Substitutions in an antibody Fv against a Bacteroidales DUF3298 protein

The binder covered a largely hydrophobic surface where a short helix lies beside several strands and loops, with acidic side chains along its edge. The target was a DUF3298 domain-containing protein from Bacteroidales, possibly just one domain of it. Nothing here was measured: every structure and outcome is a prediction.

Target: MNVPEQVKNEARPLIEQYGDSFDYLGNREGQEAYLFRFPDDATVGFPFLYLFKDGEAMEVTGPGVFDFIDLYTPGIEDADEVGVE

Starting Fv: VH: DVQLQESGPSLVKPSQTLSLTCSVTGDSVTSGFWSWIRKFPGNRLEYMGFVYNEDITEYNPSLKSRISITRDTSKNQYYLDLNSVTTEDTATYYCANGTGKYWGQGTLVTVSA VL: DIVLTQSPATLSVTPGNSVSLSCRASQSIYIFLHWYQQKSHESPRLLIKYASTLESGIPSRFSGSGSGTDFTLSINSVETEDFGMYFCQQVLGNNFTFGGGTKLEIK

Predicted starting complex, target first:
Amino acid sequence: MNVPEQVKNEARPLIEQYGDSFDYLGNREGQEAYLFRFPDDATVGFPFLYLFKDGEAMEVTGPGVFDFIDLYTPGIEDADEVGVE
Amino acid sequence: DVQLQESGPSLVKPSQTLSLTCSVTGDSVTSGFWSWIRKFPGNRLEYMGFVYNEDITEYNPSLKSRISITRDTSKNQYYLDLNSVTTEDTATYYCANGTGKYWGQGTLVTVSA
Amino acid sequence: DIVLTQSPATLSVTPGNSVSLSCRASQSIYIFLHWYQQKSHESPRLLIKYASTLESGIPSRFSGSGSGTDFTLSINSVETEDFGMYFCQQVLGNNFTFGGGTKLEIK
């Protein structure tokens, strides 16, 4: 995965502690979203999401990050249309 | 349907600890994050902090030396403790879910000698 | 600290006219801004989340716009039930500060 340098700069404390691993969540109106991937054995609190647009990166974390992640993966229930539960 | 309800004293003396309870129905306090907000006389809102999974907390830096937010999952409640109050802590206190969709009705706490 | 400045402090409007309320952030918060309404003796009511997404159950005459530092709440054809306080809240990070509010009142 080709993660923007600006995202890596914002995530430097996490990269130095946990390694350089990200998940790409997608692009929304030119804003790319990268989710930091912690090692399986790490004890972590909130996700760390990195937004990138026009050469600028922004770190998004805290409990509200889950609602924002949903903006990049909307309608998970719509994507799972194999049956009614 | 999610409902939140604040409870606790309406009058607290300076230097005491203000302790409030938020009772939650329709959702579990183990799911998502749960906040305290206060409104001062003059309509200024202040975010105080939240509690989240594994009892992770984050507090407004201006309050971090005096605030504690905790929860009791067996009662489906979460709590605010604000130590060493002064008259400047007189406010209406709200509990709210993390998305800001559901709020309690608010409880006025007056700090007075 | 991210500071939100709301303007004007008070806005007088005749019912049926349209208004716009401003919220300006001291640094870019992208779209991490919510709008709330609070009427006298009521709790805040979430209107708009993430700058422009209308909360379920909110009338379509409310809309939000902006990104970065400049945000606007618009009310098309103000109704008498719309009078009250309006607050913006930034939701970037873990300290979710509020603006000072705009009072919407009948002209």

Numbering is sequential along each chain. Binder residues are marked VH or VL, and unmarked residues belong to the target. Each trial was compared with the reference, the best design up to that point.

Trial 1. VH T99W, VL F32W and VL Y50W replaced a threonine grazing Asp67, a phenylalanine against Leu51, Met58, Val60 and Phe68, and a tyrosine that lay on Asp67, Phe68 and Leu71 and hydrogen-bonded to the Gly64 and Phe68 backbone. The set was computed to be unfavorable. No reliable pose emerged; three tryptophans may have crowded the interface.

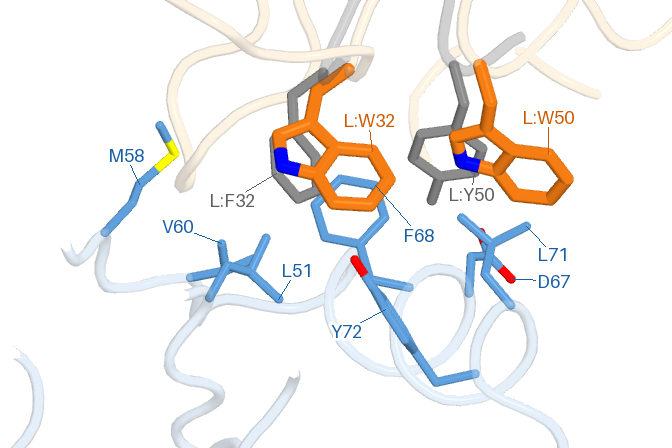
VL F32W and VL Y50W near Val60, Phe68 and Leu71, with old side chains gray, new ones orange and target residues blue. In every panel, a dashed line is a polar contact in that particular model; the text counts only contacts that most of the models share.

Trial 2. VH Y52W came with VL Y30I and VL G93S. VH Tyr52 had rested on Phe46 and Phe66, VL Tyr30 on Gln31, Leu51, Met58 and Phe68, and VL Gly93 lightly on Thr61 and Gly62. The computed effect was unfavorable, and the pose was too uncertain to suggest why.

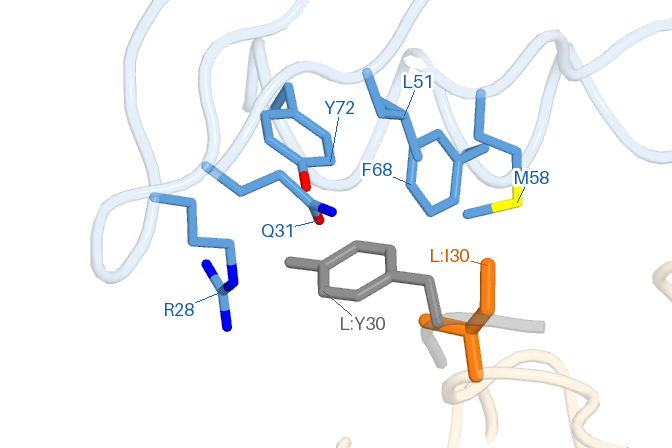
VL Y30I near Gln31, Leu51, Met58 and Phe68.

Trial 3. VL Y50R alone exchanged the ring over Asp67, Phe68 and Leu71 for a positive side chain. It was computed to be unfavorable, with no dependable pose. Arginine might have paired with Asp67, but covering the hydrophobic helix face with a ring probably mattered more.

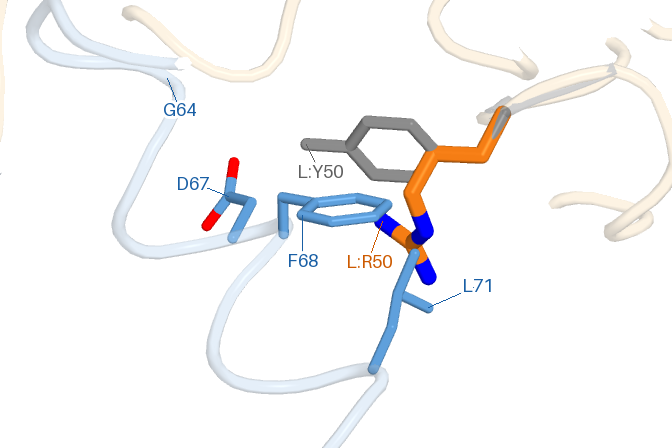
VL Y50R, laid onto the earlier pose, near Asp67, Phe68 and Leu71.

Trial 4. VH F33Y added a hydroxyl to the ring lying on Pro63. This was computed to be favorable and became the reference. The tyrosine kept Pro63 and reached Gly64, although VH Tyr52 lost Phe66. Slightly wider coverage of the start of the helix may explain the gain.

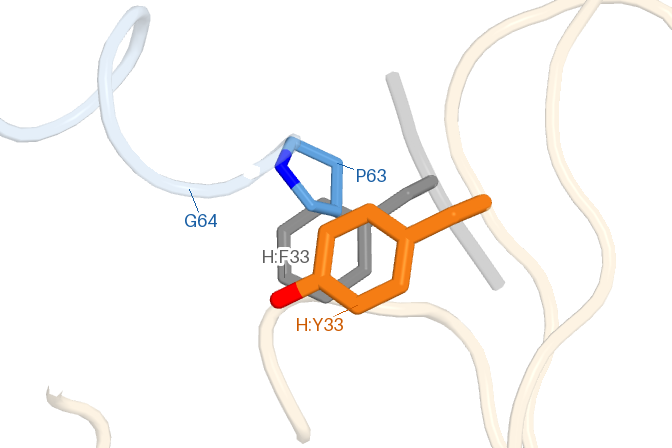
VH F33Y beside Pro63 and Gly64.

Trial 5. VH F50D, VL Y50G and VL T53D changed a ring on Phe46 and Pro63, the ring on Asp67, Phe68 and Leu71, and a threonine brushing Leu71. Together they were computed to be strongly unfavorable, and the Fv could not be placed reliably. Losing two rings while adding negative charge near an acidic target was a plausible cause.

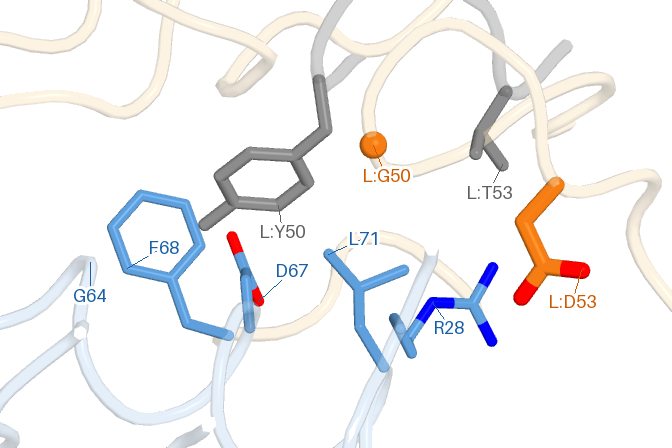
VL Y50G and VL T53D near Asp67, Phe68 and Leu71.

Trial 6. VH Y52F removed the hydroxyl from a ring then on Phe46 and Pro63, while VL I31F enlarged a contact with Phe68. The pair was computed to be strongly unfavorable. With no trustworthy pose, these modest changes went unexplained.

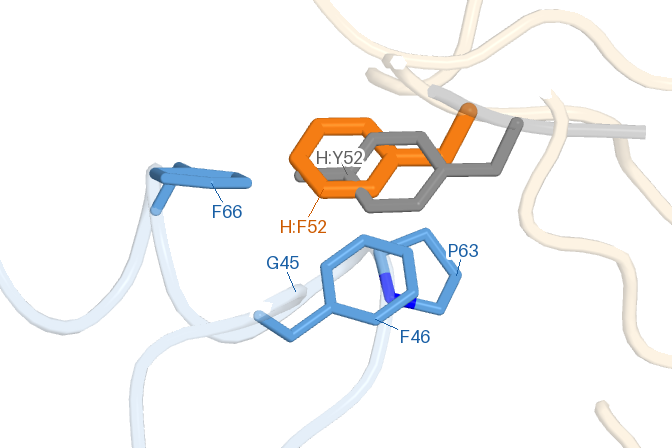
VH Y52F near Phe46, Pro63 and Phe66.

Trial 7. VH Y33L replaced the ring on Pro63 and Gly64, and VL K49E and VL T53H replaced residues grazing Asp67 and Leu71, respectively. The computed result was unfavorable. The histidine settled on Leu71, but the leucine kept only Pro63 and the glutamate sat close to Asp67. Charge repulsion and reduced coverage could both have contributed.

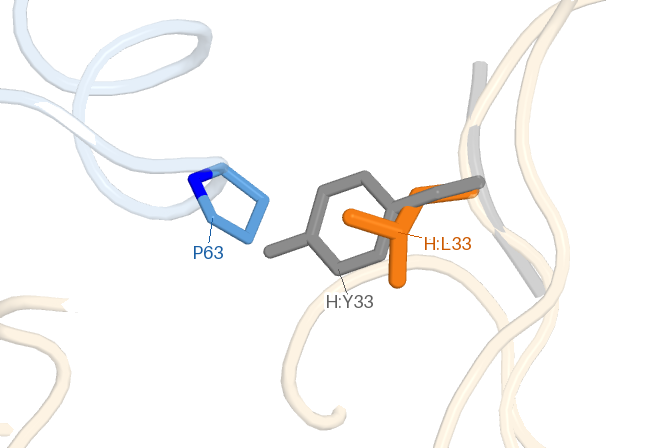
VH Y33L at Pro63, with the old binder laid onto the new pose.

Trial 8. VL F32Y, VL Y50W and VL L92F enlarged side chains on Leu51, Val60 and Phe68, on Asp67, Phe68 and Leu71, and on Met58 and Val60, respectively. This was computed to be strongly unfavorable and gave no credible pose. As in trial 1, the VL side may have lacked room for so much bulk.

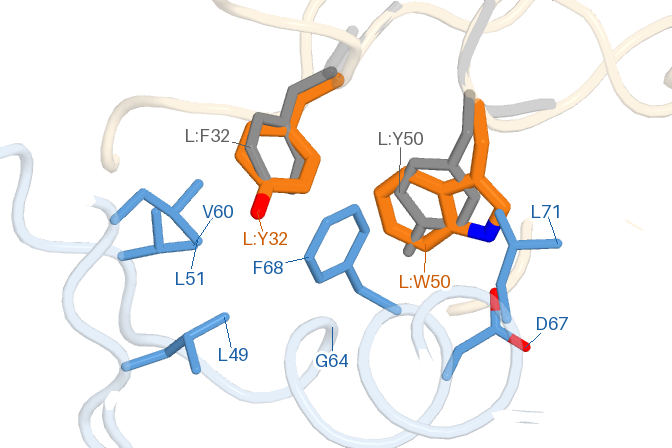
VL F32Y and VL Y50W, laid onto the earlier pose, near Leu51, Val60, Phe68 and Leu71.

Trial 9. VH G32R and VL T53I altered a glycine without steady contact and the threonine brushing Leu71. The pair was computed to be favorable and was carried forward. The arginine lay on Phe66 and formed salt bridges with Asp67 and Asp70, the isoleucine packed against Leu71, and VH Tyr33 gained a hydrogen bond to Asp67. Both substitutions seemed to suit their neighbors, so neither could take sole credit.

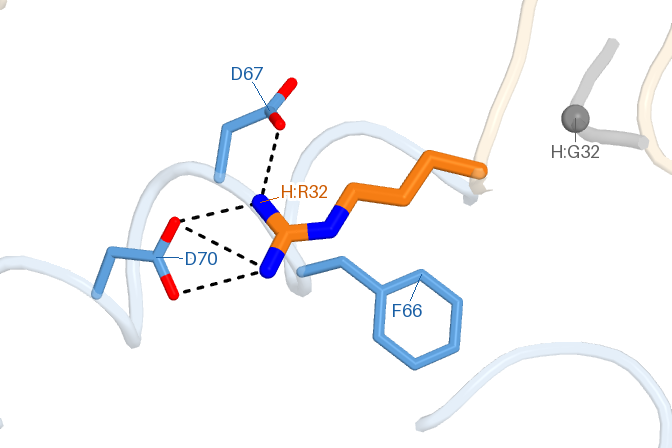
VH G32R with Phe66, Asp67 and Asp70.

Trial 10. VH Y33F, VH F50Y, VH Y52L and VL Y50F were combined. VH Tyr33 had touched Pro63, Gly64 and Asp67, VH Phe50 Phe46 and Pro63, VH Tyr52 Phe46 and Phe66, and VL Tyr50 Phe68 and Leu71. The combination was computed to be unfavorable. All four still packed, but hydrogen bonds to Asp67 and the Phe68 backbone vanished, and VL Leu92 left Met58 and Val60. These losses may have added up.

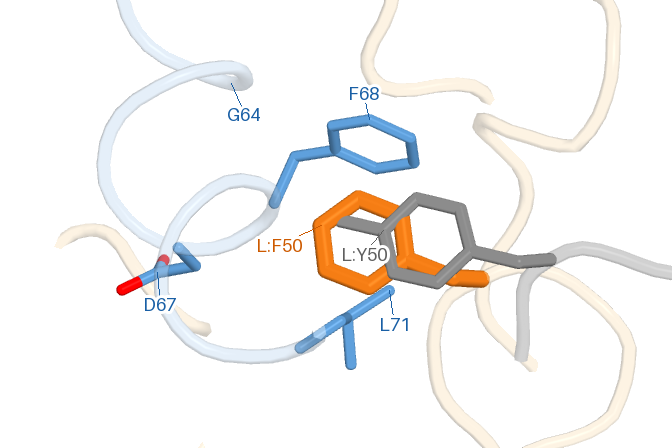
VL Y50F near Asp67, Phe68 and Leu71.

Trial 11. VH Y52L, VL Y30S and VL V91T changed the ring on Phe46 and Phe66, a ring on Leu51 and Met58 that hydrogen-bonded to Gln31, and a valine without steady contact. The computed outcome was strongly unfavorable. The pose shifted, the leucine kept only Phe66, the serine scarcely reached its neighbors, and the threonine grazed Gly64. Weaker packing at both ends of the site was a likely reason.

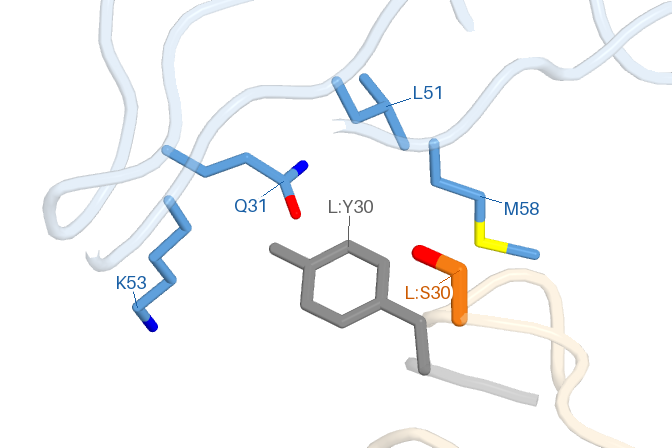
VL Y30S near Gln31, Leu51 and Met58.

Trial 12. VH T99S removed a methyl group from a residue pressing on Asp67. It was computed to be favorable and joined the reference. The serine only skimmed Asp67, and VH Arg32 gained a hydrogen bond to the Phe66 backbone. Less crowding beside the carboxylate may have helped.

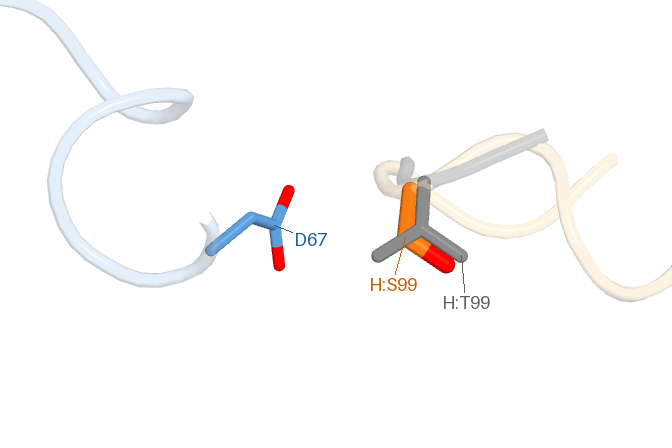
VH T99S beside Asp67.

Trial 13. VH Y33W, VH G98T and VL Y50Q changed three residues touching Asp67: its hydrogen-bond partner, a glycine just within reach, and the ring also covering Phe68 and Leu71. They were computed to be strongly unfavorable, with no reliable pose. Crowding around Asp67, loss of the VL ring, or both could have been responsible.

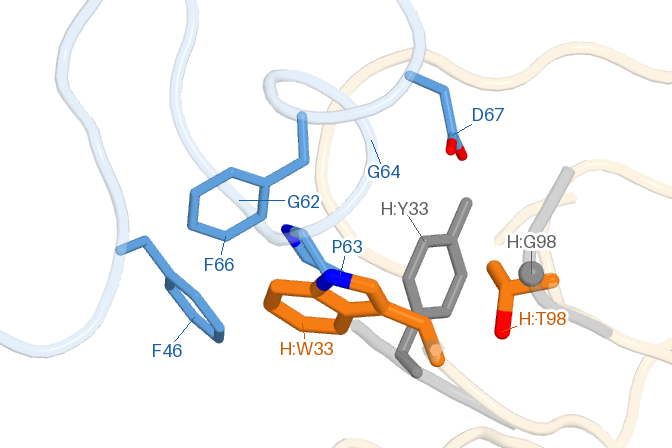
VH Y33W and VH G98T, laid onto the earlier pose, near Pro63, Gly64 and Asp67.

Trial 14. VH I56F and VL I31F replaced isoleucines grazing Phe46 and packing on Phe68, respectively. The computed effect was strongly unfavorable. VH Phe56 met Gly45, and VL Phe31 touched Gln31 and Phe68, while VL Tyr30 lost Gln31 and Leu51. The adjacent VL rings may have competed, though the VH substitution could also have been costly.

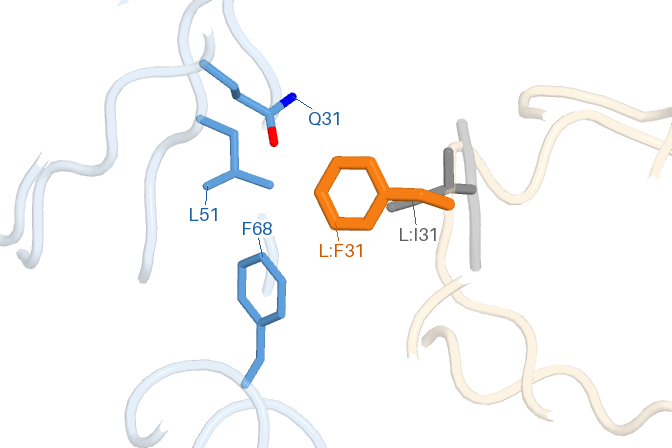
VL I31F near Gln31, Leu51 and Phe68.

Trial 15. VL I31F, VL Y50F, VL A51T and VL V91T changed the isoleucine on Phe68, the tyrosine on Asp67, Phe68 and Leu71, and two residues without steady contact. This set was computed to be favorable and became the reference. VL Phe31 spread across Arg28, Glu29, Gln31, Leu51 and Phe68, and VL Phe50 kept the packing without the hydrogen bond. VL Thr51 met Glu29 and VL Thr91 grazed Gly64, while VH Arg32 lost its salt bridge to Asp67. Broader coverage probably helped, but VL I31F, VL Y50F and VL V91T had all appeared in unfavorable sets, so context seemed important.

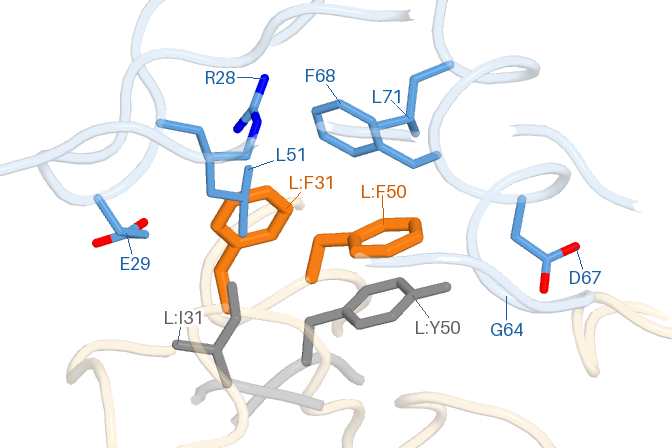
VL Y50F and VL I31F near Arg28, Glu29, Leu51, Phe68 and Leu71.

Trial 16. VH Y52F and VH I56T altered two contacts with Phe46. With them, VL F50S replaced the ring on Asp67, Phe68 and Leu71, and VL N94K an asparagine brushing Phe46, Gly62 and Pro63. The computed result was strongly unfavorable, without a credible pose. Polar side chains facing hydrophobic patches were a plausible cause.

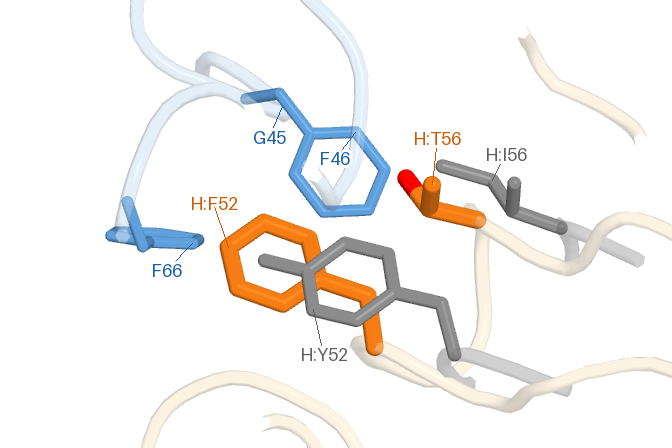
VH Y52F and VH I56T near Gly45, Phe46 and Phe66.

Trial 17. VH Y52I replaced the ring on Phe46 and Phe66, and VL S52Y a serine hydrogen-bonded to Glu29. The pair was computed to be unfavorable. The isoleucine kept only Phe46; the tyrosine lay on Arg28 and Glu29 without that bond, and VL Phe31 lost Arg28. The new packing apparently did not repay these losses.

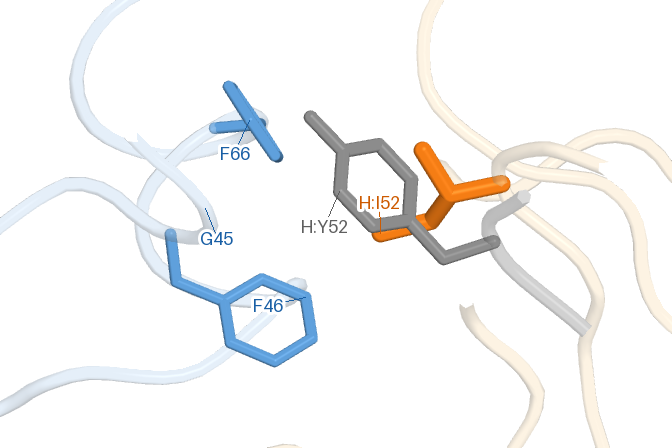
VH Y52I near Phe46 and Phe66.

Trial 18. VH Y52F, VL Y30P and VL N94Y changed the ring on Phe46 and Phe66, the ring on Leu51, Met58 and Val60, and the asparagine brushing Phe46, Gly62 and Pro63. They were computed to be favorable and were kept. VH Phe52 added Gly45, VL Pro30 retained Leu51 and Met58, and VL Tyr94 covered Phe46, Thr61, Gly62 and Pro63. Filling that loosely covered spot may have helped, though no substitution was isolated, and VH Y52F had twice been in strongly unfavorable sets.

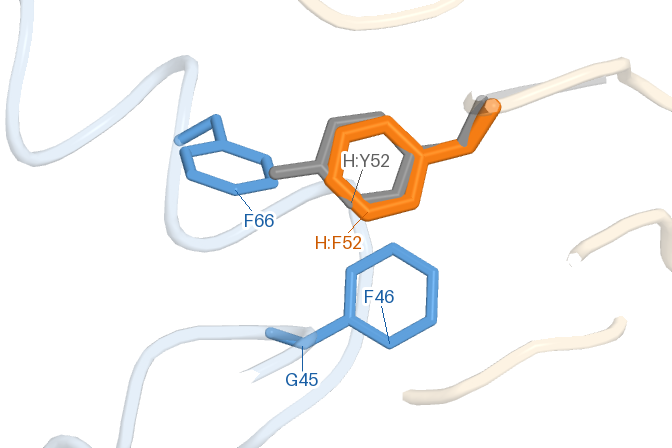
VH Y52F beside Gly45, Phe46 and Phe66.

That design was the best overall, computed to be far more favorable than the start, with a confidently modelled interface.

Final Fv: VH: DVQLQESGPSLVKPSQTLSLTCSVTGDSVTSRYWSWIRKFPGNRLEYMGFVFNEDITEYNPSLKSRISITRDTSKNQYYLDLNSVTTEDTATYYCANGSGKYWGQGTLVTVSA VL: DIVLTQSPATLSVTPGNSVSLSCRASQSIPFFLHWYQQKSHESPRLLIKFTSILESGIPSRFSGSGSGTDFTLSINSVETEDFGMYFCQQTLGYNFTFGGGTKLEIK

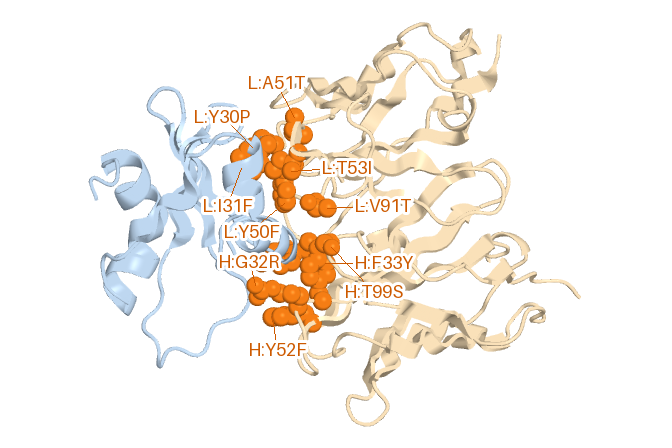
The final complex, with the target pale blue, the binder pale orange and side chains differing from the start as orange spheres.

The predictions favored aromatic cover over Phe46, Pro63 and Phe66, supplied by VH Tyr33, VH Phe50, VH Phe52, VL Tyr94 and VL Phe96. Over Phe68 and Leu71 they favored phenylalanine or tyrosine at VL 50, flanked by VL Phe31 and VL Ile53. VL Pro30, VL Phe32 and VL Leu92 provided hydrophobic cover for the strands around Leu51, Met58 and Val60.

At the acidic edge, the favored design offered positive charges and hydroxyls: VH Arg32 to Asp70, VL Lys49 to Asp78, VH Tyr33 to Asp67 and VL Ser52 to Glu29, with a small serine at VH 99. The predictions argued against added negative charge, tryptophans in the interface, and nonaromatic residues at VL 50 or VH 52. Most of those warnings came from combined substitutions, and only VH F33Y, VH T99S and the unfavorable VL Y50R were tested alone.